Side-chain edits in a minibinder against a bacterial putative pre-16S rRNA nuclease

The target, a putative pre-16S rRNA nuclease from bacteria: MRLLGIDYGKKRVGLAISDEEGRFAFPHAIIANDKRLLEVVQNICLEKGVREIVIGESRDYEGKENIIMKHVHAFKKILEEKTGLLVHLEPEFLTSRQARPVKTGPKRQARKMKAEQKRPLDDSAAAIILQSFLDKKRESNT

The starting design, a helical minibinder of 84 residues: MSPRARRTYEAVRGLIKYVLEHDEFTPRSKRGTFDYIARYMKDIGDDELGRLTRRHLRRYERDPTLRVAEEGFREILRAVEERL

Predicted complex (target, then binder):
Amino acid sequence: MRLLGIDYGKKRVGLAISDEEGRFAFPHAIIANDKRLLEVVQNICLEKGVREIVIGESRDYEGKENIIMKHVHAFKKILEEKTGLLVHLEPEFLTSRQARPVKTGPKRQARKMKAEQKRPLDDSAAAIILQSFLDKKRESNT
Amino acid sequence: MSPRARRTYEAVRGLIKYVLEHDEFTPRSKRGTFDYIARYMKDIGDDELGRLTRRHLRRYERDPTLRVAEEGFREILRAVEERL
Repeated sequence: MRLLGIDYGKKRVGLAISDEEGRFAFPHAIIANDKRLLEVVQNICLEKGVREIVIGESRDYEGKENIIMKHVHAFKKILEEKTGLLVHLEPEFLTSRQARPVKTGPKRQARKMKAEQKRPLDDSAAAIILQSFLDKKRESNT
Repeated sequence: MSPRARRTYEAVRGLIKYVLEHDEFTPRSKRGTFDYIARYMKDIGDDELGRLTRRHLRRYERDPTLRVAEEGFREILRAVEERL
């Protein structure tokens, strides 16, 4: 079963795709968040035989509605309607700007260090989101 | 080796084999895949393989050809397999 992962951002959307058996997520594309977003995503789902979709869920605003999450919910709804596919929300540590998956305690803090861009590419962020979902799905199949 | 590290190496091995066997990945996707692997290596504390992967990422950024990507992925694959 092939899955699609989505890192939904204001200007850009990162896409990841799984293998046919839904074991491995890998970066696929970065596309503009504009009027053609739905069409592009729908075409990818048809071309690749995607059966389910996973969208990252932002958790970075304490006690407030995240404006991006309103757009995510609207996009999820219309995407389900247009594709007929189940769309899941996958919690992530922080917003898309915080898809910096390597946060291993003190080393990360002491090194933040290398002033490297800590943010992964948008498609890498989508792959992290999708792989997290796949790992949880494997664990629940005990 | 921890069970988490083993699962990570096995996942990376499978990911690289898939990328090498399929000719549909764009230069952007391959670049993202190098970055993705490097972050997982750092997450499990394999600094050596993380550094190797980032060297290949930088090489690919300078010369984004199929040959450079394949050489990088194959070297990373060998290193992953040595750990398993």

The site on the target includes a strand running from A25 to I30 and a helix bearing D123, S124, A127, I128, Q131 and D135. Nearby loops supply nonpolar F24, P120 and L121 and charged R2, D19 and E20.

All structures and outcomes here are computed, not measured, with each effect judged by comparing predicted interfaces. Every mutant is made from and compared with the baseline, the best design so far. At first that is the starting design, which has no reliable placement on the target.

What does G32L, in binder helix 2, do? It is predicted to be harmful. Leucine adds bulk where glycine has no side chain, but neither version docks convincingly, so contacts cannot explain the loss.

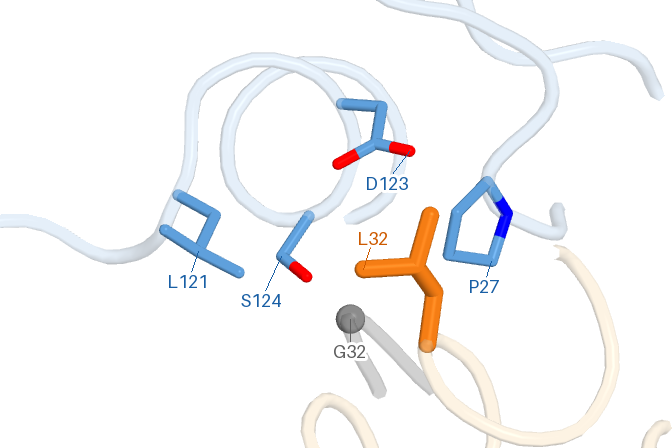
G32L is shown with the old residue in gray, the new one in orange, and target P27, L121, D123 and S124 in blue. These views use one predicted model apiece and draw its polar contacts as dashes; some don't hold up in repeat predictions, and the text doesn't count them.

How does a mutant with G32R, R39K and Y40F, all in helix 2, fare? Predicted binding is weaker. The placement remains uncertain, and the three edits cannot be judged separately.

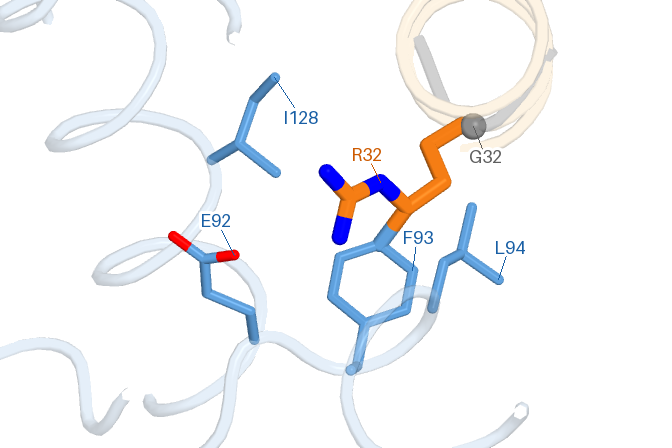
G32R, with the old binder laid onto the new pose, appears with target E92, F93, L94 and I128.

What follows from E10P in helix 1 with S29R and D43A in helix 2? The predicted effect is negative. Proline tends to disrupt helices and may contribute, though there is no trustworthy complex in which to check this.

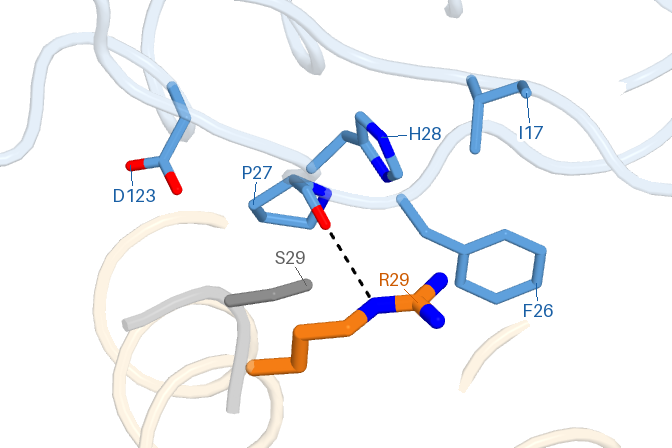
S29R is drawn with target I17, F26, P27, H28 and D123.

What if D35F puts an aromatic ring in place of an acid on helix 2? Predicted binding weakens. With neither design settled on the target, the cause is unclear.

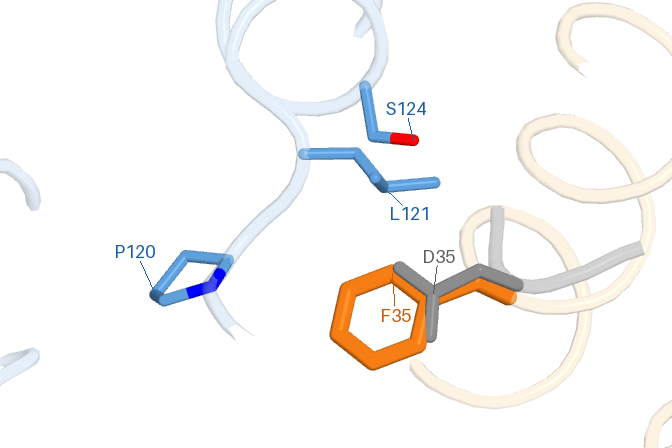
D35F is shown with target P120, L121 and S124.

And D35I, a branched aliphatic side chain at the same position? This too is predicted to be harmful, again without dependable contacts to interpret. Neither hydrophobic replacement suits this baseline.

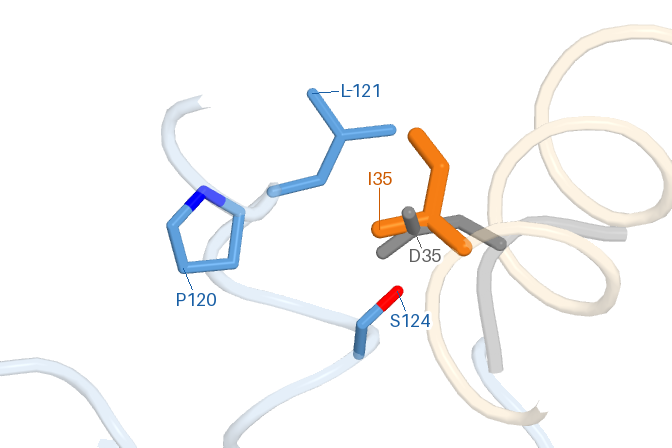
D35I is shown with target P120, L121 and S124.

What comes of K42L, farther along helix 2? It is predicted to be harmless, but brings no gain. The leucine finds no consistent partner on the target, and the starting design remains the baseline.

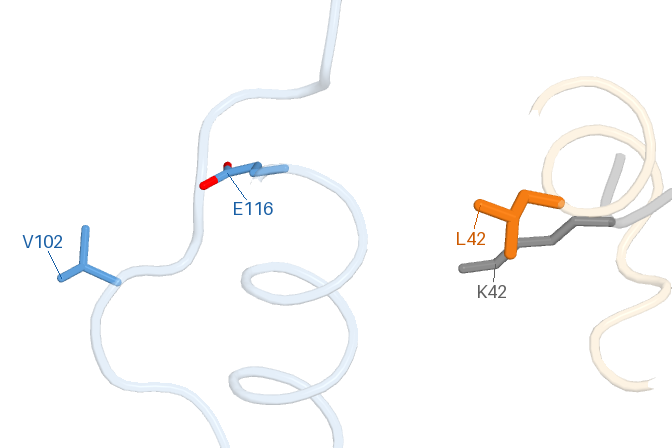
K42L appears with target V102 and E116.

How does Y36L, in the middle of helix 2, compare? Predicted binding is stronger, and this mutant becomes the baseline. The tyrosine version has no clear placement, whereas binder L36 rests against target P27, A127 and I128. A compact nonpolar side chain probably fits this patch between strand and helix better than a large ring with a hydroxyl.

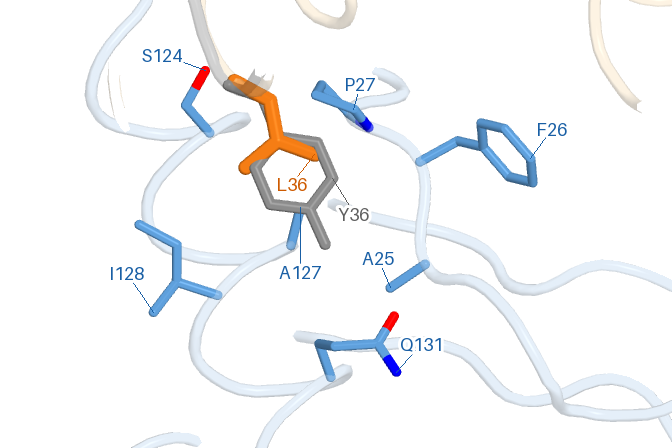
Y36L is drawn among target residues including F26, P27, A127 and I128.

What happens with E24Q in a binder loop plus R28K and R39M in helix 2? The set is predicted to be harmful. In the baseline, binder E24 forms a salt bridge with target R2, despite lying near the like charge of target E20. Binder R28 leans on target I30, and binder R39 grazes target S124 and I128. The mutant no longer docks reliably. Removing the salt bridge may matter, but no edit is isolated.

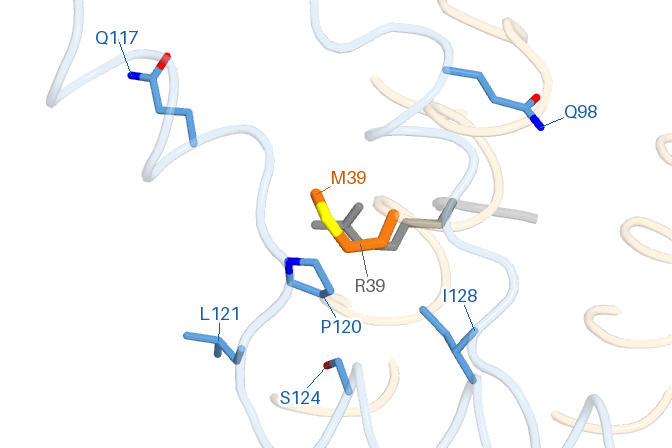
R39M is shown with target residues including P120, L121, S124 and I128.

What is the effect of A11R in helix 1? Predicted binding is much stronger, and the edit joins Y36L in the baseline. Alanine only brushes target F24, while arginine lies against target Q131 and forms a salt bridge with target D135. Its length and positive charge likely let it engage a part of the target helix that alanine cannot reach.

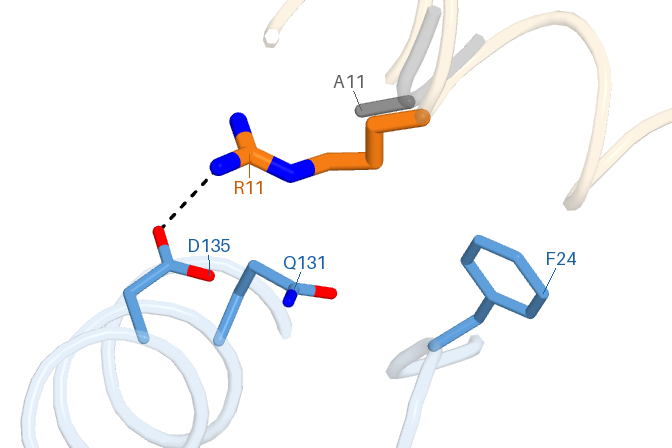
A11R appears with target F24, Q131 and D135.

Where do G14L in helix 1, R28I in helix 2 and V80A in helix 4 lead? Predicted binding is about the same, so the baseline stays. Binder L14 presses on target F24, which glycine only skims. However, binder I28 gives up arginine's contact with target I30 and its salt bridge to target D123, the pose shifts, and binder L15 leaves target F24. Position 80 has no lasting target contact either way. Gains and losses may cancel.

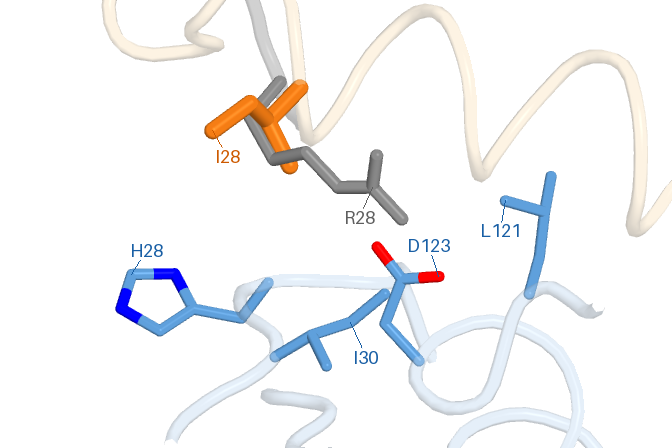
R28I is drawn with target H28, I30, L121 and D123.

What about L15M in helix 1 with D35R and R39L in helix 2? The combination is predicted to be helpful, and all three enter the baseline. Binder M15 keeps leucine's contacts with target F24 and F26. Binder R35 stays against target L121 but lacks aspartate's hydrogen bond to target S124. Binder L39 settles on target P120, where arginine makes only glancing contacts nearby.

Elsewhere, binder E24 gains a salt bridge with target R2, and binder T33 meets target F26. Binder R28 loses target I30 and D123, and binder S29 loses its hydrogen bond to the backbone of target P27. Better nonpolar packing may outweigh these losses, but the credit belongs to the set.

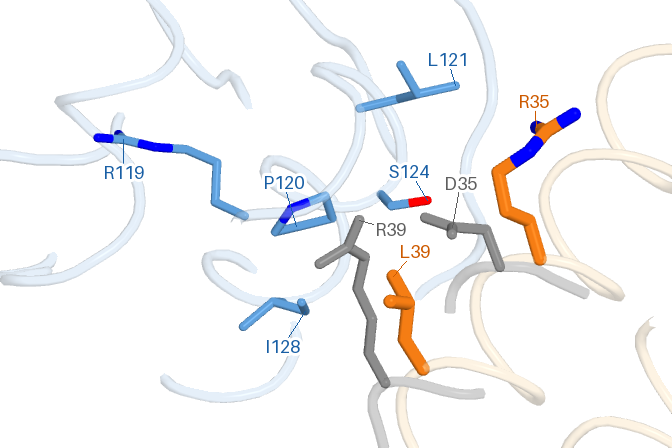
R39L and D35R are shown with target R119, P120, L121, S124 and I128.

What does Y18R in helix 1 change? The predicted effect is neutral, and the edit is not kept. Like tyrosine, arginine contacts target D19 and F26, and it adds contact with target F24 and a salt bridge to D19. It also approaches the positive charge of target R23, which may offset those gains.

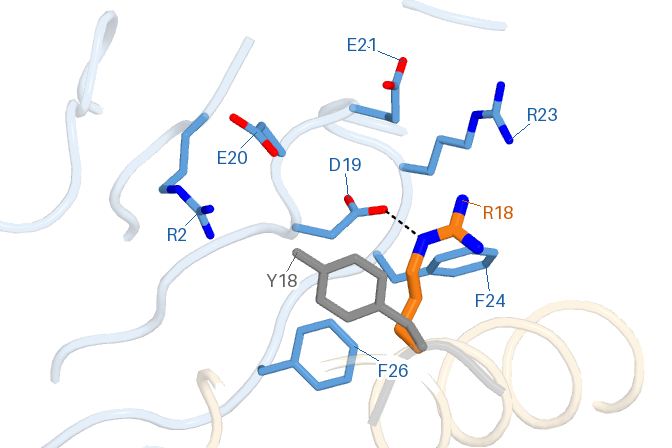
Y18R appears with target residues including D19, R23, F24 and F26.

How do R28I and T33I in helix 2 fare with E70R in helix 4? They are predicted to be harmless, leaving the baseline in place. Binder position 28 trades packing against target A29 for a light touch on target H28. Binder I33 meets target F26 as threonine does, and position 70 stays out of the interface. A new salt bridge from binder R35 to target D123 and the restored hydrogen bond from binder S29 bring no net advantage.

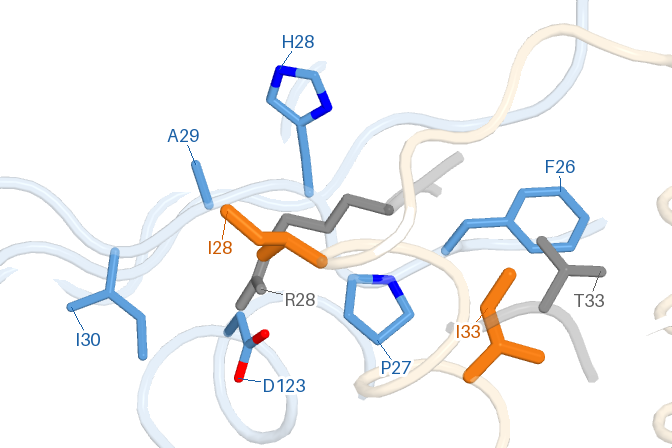
T33I and R28I are drawn with target residues including F26, H28, A29 and D123.

What does R28Q do on its own? Predicted binding is essentially unchanged, and the baseline keeps arginine. Glutamine lies against target A29 just as arginine does, although binder T33 slips off target F26. The positive charge seems dispensable here.

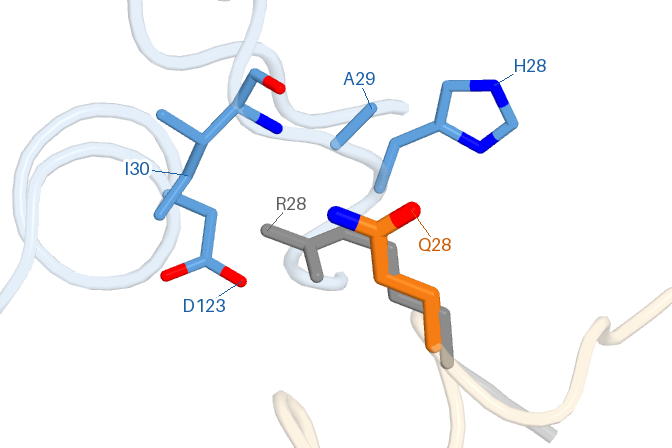
R28Q is shown with target H28, A29, I30 and D123.

What results from L36M in helix 2? The predicted effect is negative, so leucine stays. Methionine retains contact with target P27 and I128 and adds target A127, while binder R28 gains a salt bridge to target D123. Yet binder E24 parts from target R2, and binder T33 from target F26. The local contacts do not explain the decline, though leucine's shorter, branched shape may seat the whole binder better.

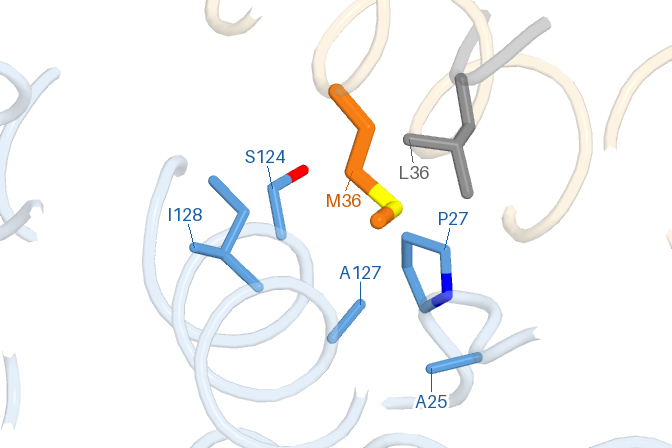
L36M appears with target A25, P27, S124, A127 and I128.

What if V19I in helix 1 accompanies R28E and K30L in helix 2? This mutant is predicted to bind about as well as the baseline and is not adopted. Either side chain at binder position 19 contacts target F26, and neither at position 30 holds a target contact. Binder E28 still meets target A29 and adds a hydrogen bond to the backbone of target I30. Binder S29 regains its backbone partner as binder T33 loses target F26. In this company, even charge reversal at position 28 is tolerated.

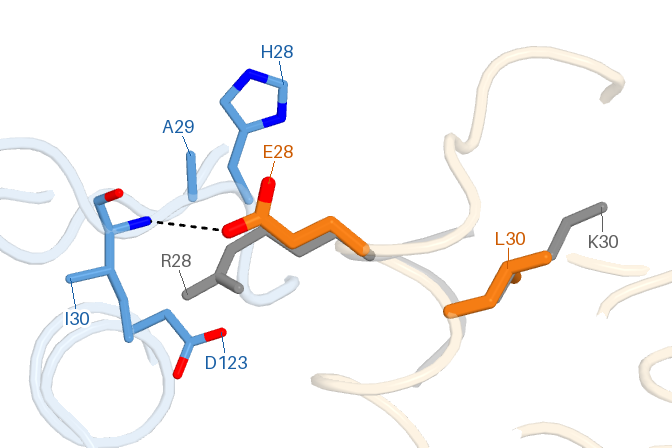
R28E and K30L are drawn with target H28, A29, I30 and D123.

How does S29A in helix 2 turn out? It is predicted to be harmless, and the baseline is unchanged. Serine and alanine both only graze target P27, so the hydroxyl appears to add little. Binder T33 again loses target F26 at no evident cost.

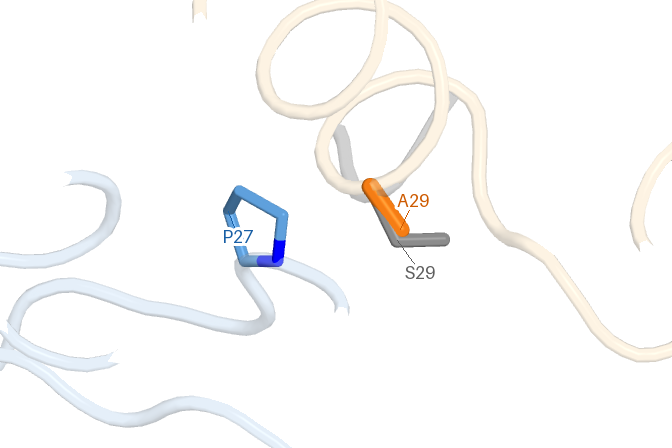
S29A is shown with target P27.

The best design overall carries A11R, L15M, D35R, Y36L and R39L. Its interface is modelled with confidence, and its predicted binding is far stronger than that of the start.

Its sequence: MSPRARRTYERVRGMIKYVLEHDEFTPRSKRGTFRLIALYMKDIGDDELGRLTRRHLRRYERDPTLRVAEEGFREILRAVEERL

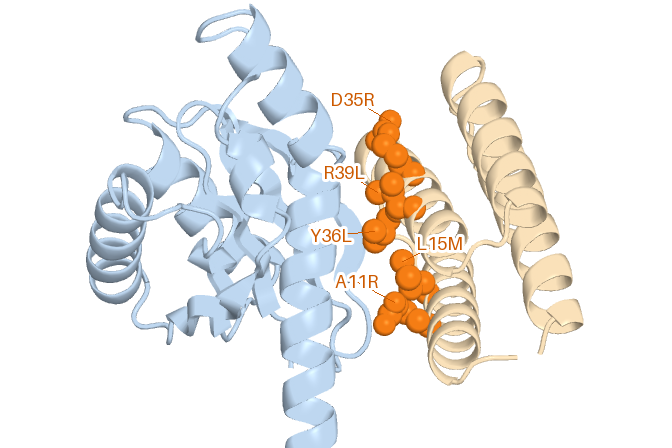
The whole final complex has the target in pale blue and the binder in pale orange, with side chains that differ from the start as orange spheres.

Against this target, the predictions most clearly favor two side chains, each supported by a single edit: leucine at binder position 36, against target P27 and I128, and arginine at position 11, reaching target Q131 and D135. They also favor binder M15, R35 and L39 as a group, lying respectively on target F24 and F26, on L121 and on P120. The favored design surrounds target F26 with further aromatic and aliphatic surface from binder Y18, V19, F25 and, less steadily, T33, and it pairs acidic binder E24 with target R2.

Binder position 28 accepts varied chemistry, and position 29 takes alanine as readily as serine. The predictions argue against tyrosine or methionine at position 36 and against combining E24Q, R28K and R39M. Leucine at position 32, phenylalanine or isoleucine at 35, and the sets containing G32R or E10P are also disfavored, though only a poorly placed binder was used to test them. An added salt bridge does not always strengthen predicted binding, so weigh it against neighboring charges and contacts lost elsewhere.